The target is bacterial fatty-acid synthase.

Target sequence: MDKTNQYRQIVKQVITQYSHLKPSHGNIRLDTIFDEAQDRYGLMQVGWDRGKRVRGNLIYITLSGEKVIVEYDGMDSGITQDLIDNGIPEADIILAFVPQQDSQLSA

Starting nanobody sequence: QLQLVESGGGLVQAGGSMRLSCAASRNDDLAFMGWHRQAPGKQRELVAKILGDRKTYADSVKGRFTISRDNTKNTVYLQMNSLKVEDTAVYYCAAFNLDDFRRYWGQGTQVTVSS

Predicted structure:
Amino acid sequence: MDKTNQYRQIVKQVITQYSHLKPSHGNIRLDTIFDEAQDRYGLMQVGWDRGKRVRGNLIYITLSGEKVIVEYDGMDSGITQDLIDNGIPEADIILAFVPQQDSQLSA
Amino acid sequence: QLQLVESGGGLVQAGGSMRLSCAASRNDDLAFMGWHRQAPGKQRELVAKILGDRKTYADSVKGRFTISRDNTKNTVYLQMNSLKVEDTAVYYCAAFNLDDFRRYWGQGTQVTVSS
Repeated sequence: MDKTNQYRQIVKQVITQYSHLKPSHGNIRLDTIFDEAQDRYGLMQVGWDRGKRVRGNLIYITLSGEKVIVEYDGMDSGITQDLIDNGIPEADIILAFVPQQDSQLSA
Repeated sequence: QLQLVESGGGLVQAGGSMRLSCAASRNDDLAFMGWHRQAPGKQRELVAKILGDRKTYADSVKGRFTISRDNTKNTVYLQMNSLKVEDTAVYYCAAFNLDDFRRYWGQGTQVTVSS
């Protein structure tokens, strides 16, 4: 199994672990979306809470070259460490939001 | 509103131990609870988290720190052993509430490790 294919399996495994979370209120589920053809991997929240539609992205990860790009971690869960623990070297992980501004200061 | 209340910080000598606690003010459904830290002039970083039954640790604290959770009290703990000067930071409790899909932070507690 080549390096990039190993990274695909790890990314899918890590996102799947998050998808098993179950909200106790509302009728909300967590869906994985895995596009191996374009190397785009996501976790979405979908459902209803007290008559209000809930839909949003929680995790978004892409692969480019031999790098794993964390585009979004909306739960601020420390998903990078999960990737490291499953075998992706830190040097191969890129946080797309690394610029100096954080979410509090960006529009 | 949900509040996270930290306790247990303070001054400790290198090589020593300290236990931090974080209690949620309500019995909400918290998907994970964990600890982050921020040293002066550095970015806030993950220290440890519990996601369901899975525990995750930053590499810098593995083998020295232990996270645990008391589900009956909606409380998470961080046992810090073999403390080093580089562990000096403000430690923040964090939680993610599955019912409103919001991230919550405590006010932080200072941990200072002296040589």

Every structure and binding outcome here comes from computation rather than experiment.

The first trial makes the edit L98D in the binder's CDR3 (numbering is sequential along each chain), and it is predicted to destabilize the complex greatly. Leu98 rests against the target's Leu21 and Pro23, whereas the aspartate variant cannot be placed reliably. Burying a charge against these nonpolar side chains is probably costly. The starting design remains the incumbent, the best so far.

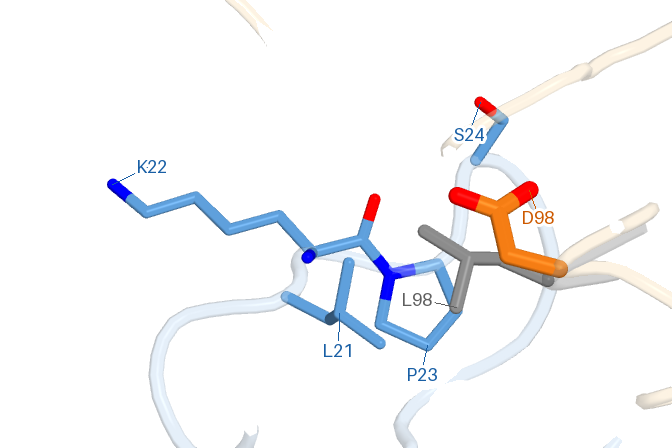
L98D, with the old side chain gray, the new one orange, and target residues Leu21 to Ser24 blue. These views use one predicted model apiece and draw its polar contacts as dashes; the text counts only contacts that most of the models share.

Trial 2, D29G in CDR1, leaves predicted binding about the same and is not kept. Asp29 touches and hydrogen-bonds to the target's Ser24. Glycine still bonds to that serine through its backbone, and the binder's Asp99 now leans on it, which may compensate.

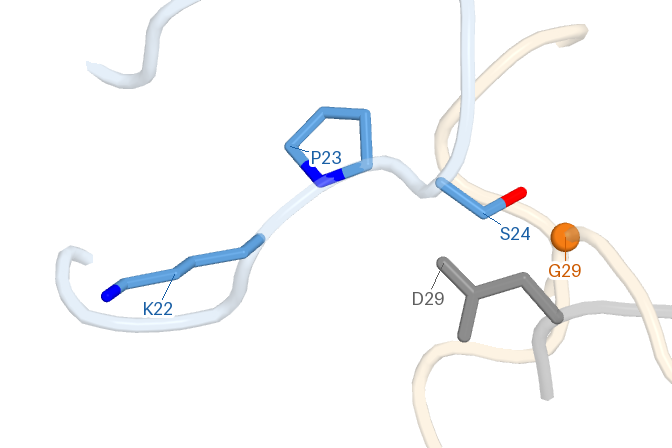
D29G beside target Lys22, Pro23 and Ser24.

Trial 3 pairs Y57S in CDR2 with L98F, and the calculation has no real preference, so the incumbent stays. Phenylalanine covers the target's Leu21 and Pro23 as leucine does, suggesting that either nonpolar group serves. Ser57 only grazes the target's Gln81, losing a backbone hydrogen bond, while the binder's Leu46 gains contact there.

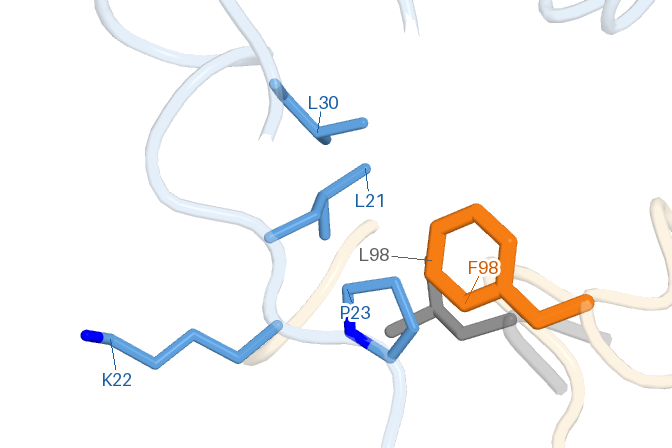
L98F near target Leu21, Lys22, Pro23 and Leu30.

In trial 4, R103S in CDR3 is predicted to boost binding greatly and becomes the incumbent. Arginine lies against the target's Asp76 without forming a salt bridge; serine keeps the contact and adds a hydrogen bond. The binder's Leu98 also gains a backbone hydrogen bond to target Ser24, though some CDR1 and CDR2 contacts lapse. A smaller residue may let the loop settle better.

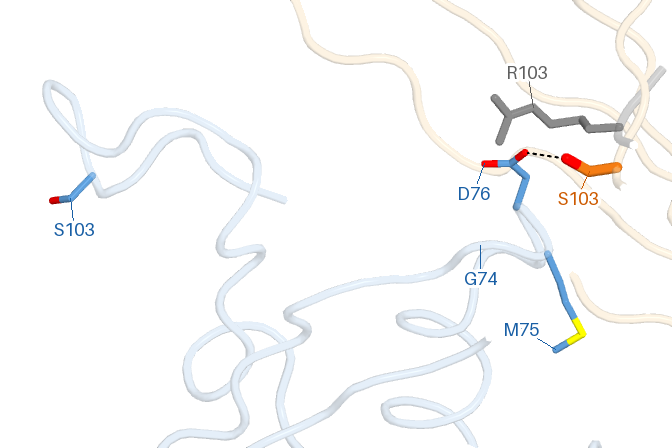
R103S beside target Gly74, Met75 and Asp76.

Trial 5 tries S103Y, which the calculation strongly disfavors. Tyrosine spreads over the target's Met75 and Asp76 and bonds to the Asp76 backbone. However, binder Leu98 loses its bond to target Ser24, and binder Trp105 no longer rests on Asp76. The ring seems to make its contacts at its neighbors' expense.

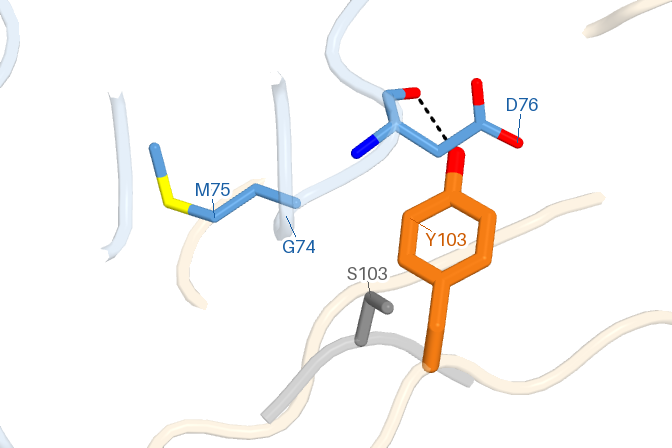
S103Y with target Gly74, Met75 and Asp76.

Trial 6 combines T56I in CDR2 with S103R, and the variant is far less likely to bind, by the model. In the incumbent, Thr56 touches the target's Gln81 and Ser103 bonds to its Asp76. The variant yields no dependable structure to compare. Losing the serine is a plausible cause, given trial 4, but the edits are not separated.

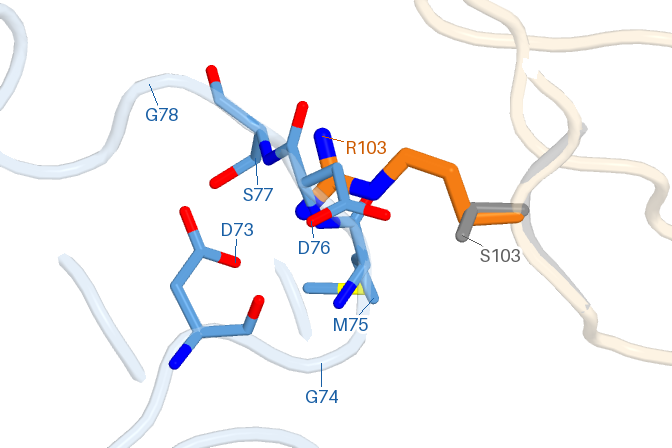
S103R laid onto the earlier design's pose, near target Asp73 to Gly78.

Trial 7, L98Y with D100N in CDR3, is inferior by the score. Tyr98 lies along the target's Leu21, Lys22 and Pro23 but lacks leucine's backbone bond to Ser24. Asp100 has no stable partner, and Asn100 merely brushes the target's Asp49 and Arg50. Wider packing may not repay the lost bond, although either edit could be responsible.

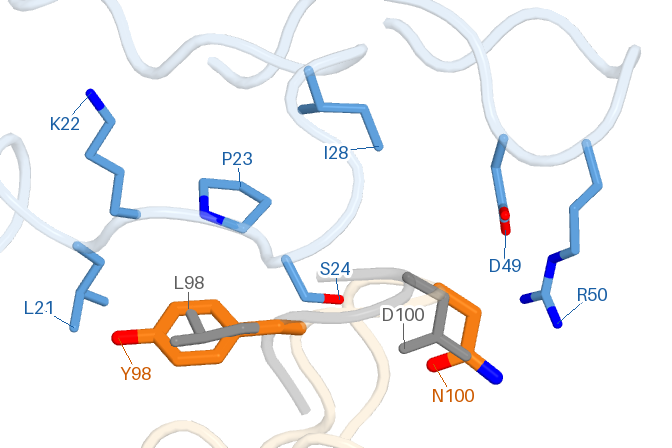
L98Y and D100N with target Leu21 to Ser24, Asp49 and Arg50.

Trial 8 brings F32L in CDR1 and F101I in CDR3, which together are predicted to stabilize the complex. Both are carried forward. Leu32 keeps the target's Met75 and Ser77 and adds Tyr18. Ile101 stays among the target's Pro23, Gln45 and Leu58, exchanging Leu30 for Ile28. Aliphatic side chains may fit these surfaces better than rings, but the credit belongs to the pair.

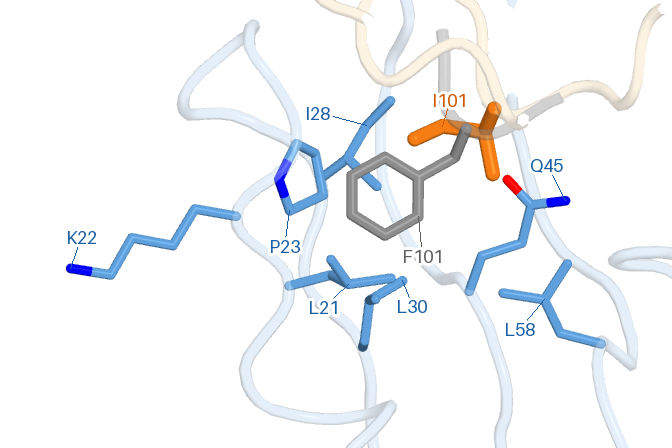
F101I among target Pro23, Ile28, Leu30, Gln45 and Leu58.

Trial 9 applies S103Y to this new incumbent and is predicted to diminish binding sharply. Tyrosine again reaches the target's Met75 and the Asp76 backbone, while binder Trp105 loses its hydrogen bond to Asp76 and binder Ile101 leaves target Leu58. A similar result in two backgrounds strengthens the inference that bulk here disturbs nearby contacts.

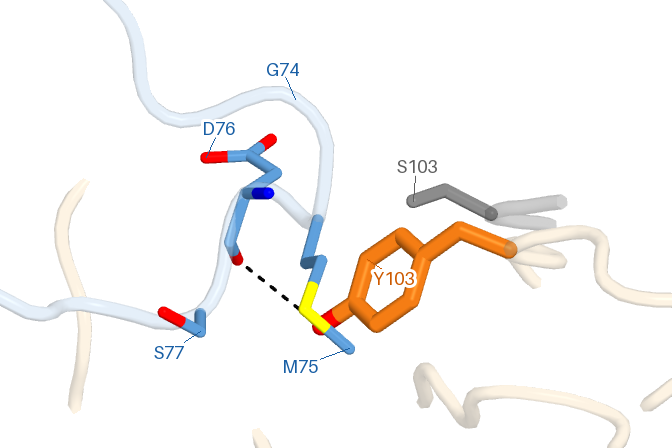
S103Y beside target Gly74 to Ser77.

The calculation favors trial 10, N97S with I101L in CDR3, and both edits join the incumbent. Position 97 makes no lasting target contact before or after. Leu101 keeps the target's Pro23, Ile28 and Gln45 but drops Leu58, and binder Asp99 gains a hydrogen bond to target His25. The contacts do not clearly explain the gain; a subtle change in loop shape is possible.

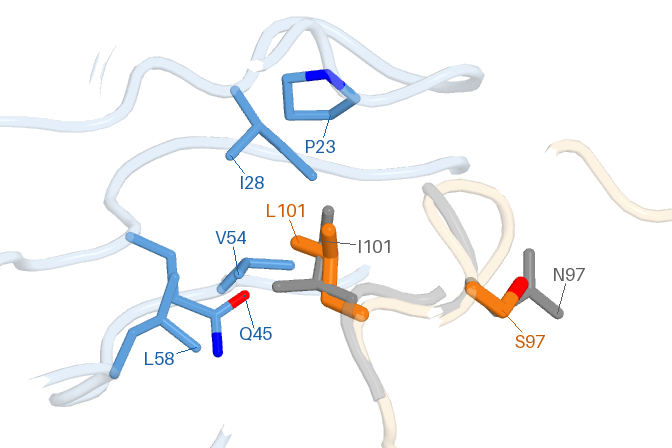
I101L and N97S with target Pro23, Ile28, Gln45, Val54 and Leu58.

With L51Y in CDR2, trial 11 is about as likely to bind as the incumbent, by the model, and is set aside. Tyrosine preserves leucine's packing against the target's Tyr18 and Leu21 and adds a hydrogen bond to the Gln17 backbone. Such a bond can bring little, perhaps because both partners must give up water to form it.

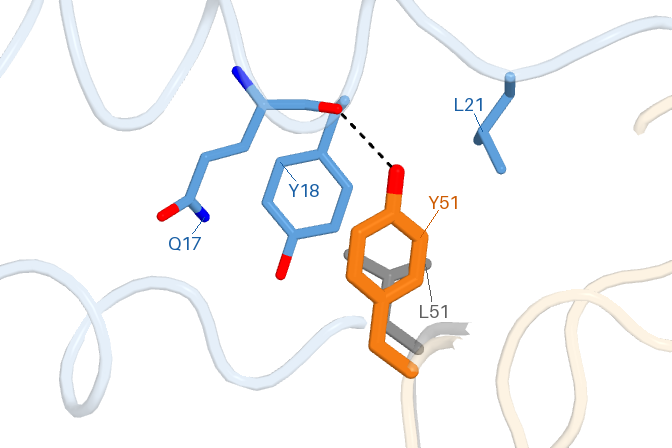
L51Y near target Gln17, Tyr18 and Leu21.

Trial 12 joins L51K to S103R and is far inferior by the score. Lys51 abandons the target's Tyr18 and Leu21 and hardly reaches Gln17. Arg103 forms a salt bridge with target Asp76 in place of serine's hydrogen bond, while binder Asp99 loses its bond to target His25. Lost nonpolar packing and added bulk could both contribute.

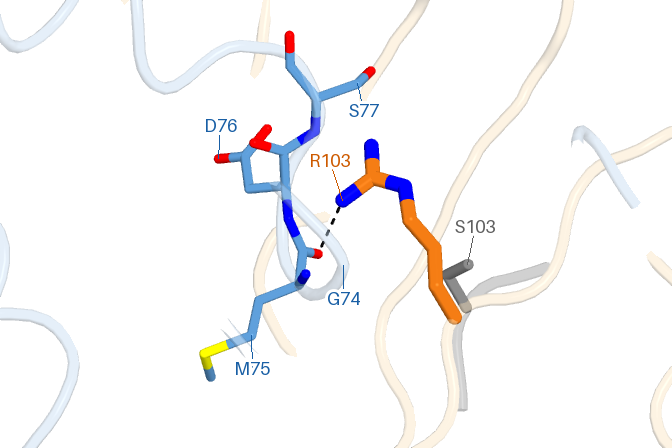
S103R beside target Gly74, Met75, Asp76 and Ser77.

Trial 13, the reversal L32F, is predicted to leave stability essentially unchanged, so Leu32 stays. In this incumbent, leucine touches only the target's Ser77; phenylalanine adds Met75, while binder Leu51 slips off target Leu21. This tolerance hints that position 101 matters more in trial 8, though the background has since changed.

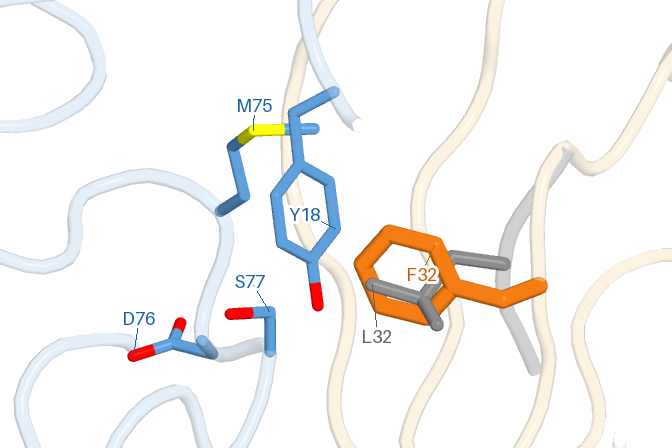
L32F with target Tyr18, Met75, Asp76 and Ser77.

In trial 14, F96V and D99N in CDR3 are predicted to diminish binding. Valine still meets the target's Met75, as phenylalanine does. Asn99 stays against the target's His25 but lacks aspartate's hydrogen bonds to Ser24, His25 and Arg50, and binder Leu101 parts from target Pro23 and Ile28. These losses offer a likely explanation, but neither edit is tested alone.

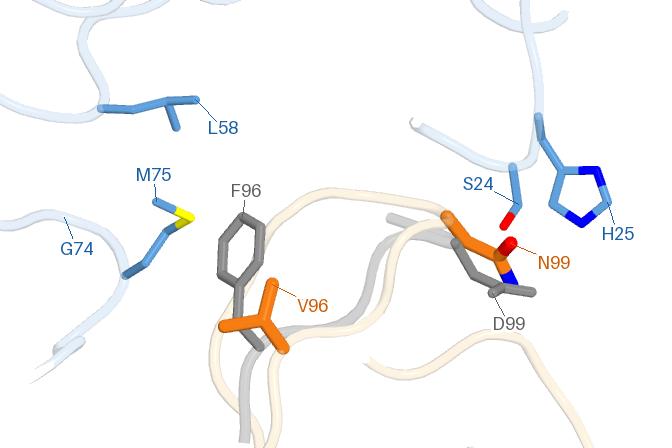
D99N and F96V near target Ser24, His25, Leu58, Gly74 and Met75.

Trial 15 makes L32M in CDR1 and R54T in CDR2, and comes out roughly level by the score, leaving the incumbent in place. Methionine keeps the target's Ser77 and adds Met75. Arg54 only skims the target's Gln17, so threonine's lack of contact probably sacrifices little.

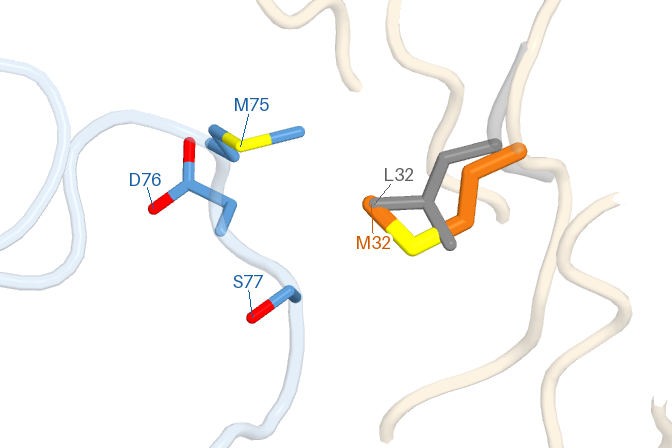
L32M beside target Met75, Asp76 and Ser77.

Trial 16 applies T56I and S103R to the current incumbent, and the calculation disfavors the pair. Isoleucine touches the target's Gln81 just as threonine does. Arg103 forms a salt bridge with target Asp76 and bonds to the Met75 backbone, yet binder Asp99 again loses its bond to target His25. An attractive charge pair apparently does not ensure a better interface overall.

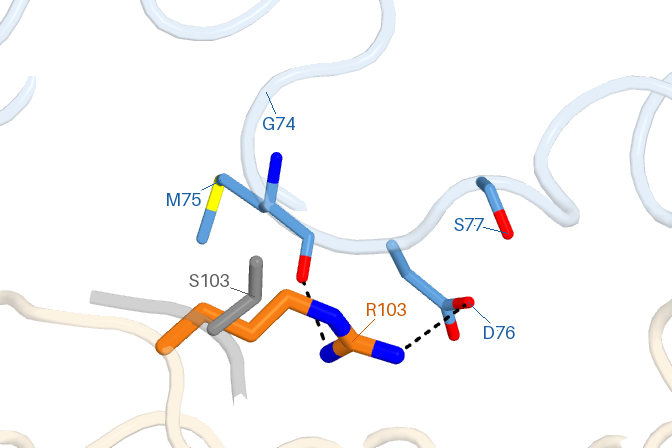
S103R with target Gly74 to Ser77.

The best design overall is the incumbent from trial 10. It differs from the start by F32L, N97S, F101L and R103S, is far superior to it by the score, and has a confidently predicted interface.

Final sequence: QLQLVESGGGLVQAGGSMRLSCAASRNDDLALMGWHRQAPGKQRELVAKILGDRKTYADSVKGRFTISRDNTKNTVYLQMNSLKVEDTAVYYCAAFSLDDLRSYWGQGTQVTVSS

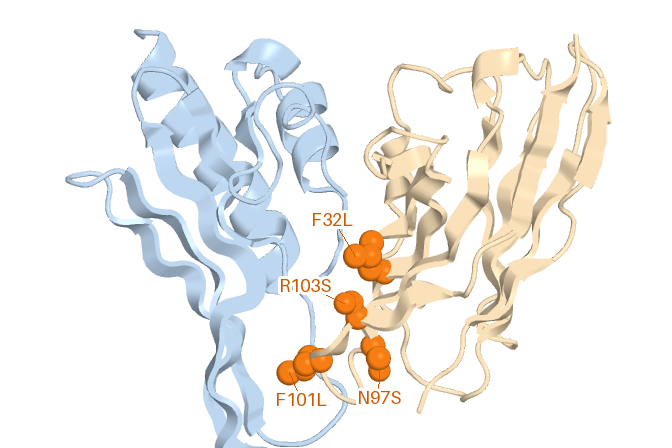
The whole final complex, with the target pale blue, the binder pale orange, and side chains that differ from the start as orange spheres.

Against this target, the predictions most clearly favor a small hydrogen-bonding residue at binder position 103, where serine joins the binder's Trp105 in engaging target Asp76. Elsewhere in CDR3, they favor an aliphatic side chain at 101 against the target's Pro23, Ile28 and Gln45, although that evidence comes from paired edits. Position 98 suits a nonpolar residue that covers target Pro23 and keeps its backbone bonded to Ser24. The favored designs also retain Asp99, facing the target's Ser24 and His25, and Phe96, on its Met75.

Outside CDR3, leucine or tyrosine at binder position 51 covers the target's Tyr18 and Leu21. The binder's Lys49 and Lys62 form salt bridges with target Asp82 and Asp85, respectively, though no trial tests them. Binder positions 29, 32 and 54 tolerate the replacements tried. The predictions argue against tyrosine or arginine at 103, against aspartate at 98 and, less certainly, against lysine at 51 or any change that costs the hydrogen bonds between CDR3 and the target's Ser24 and His25.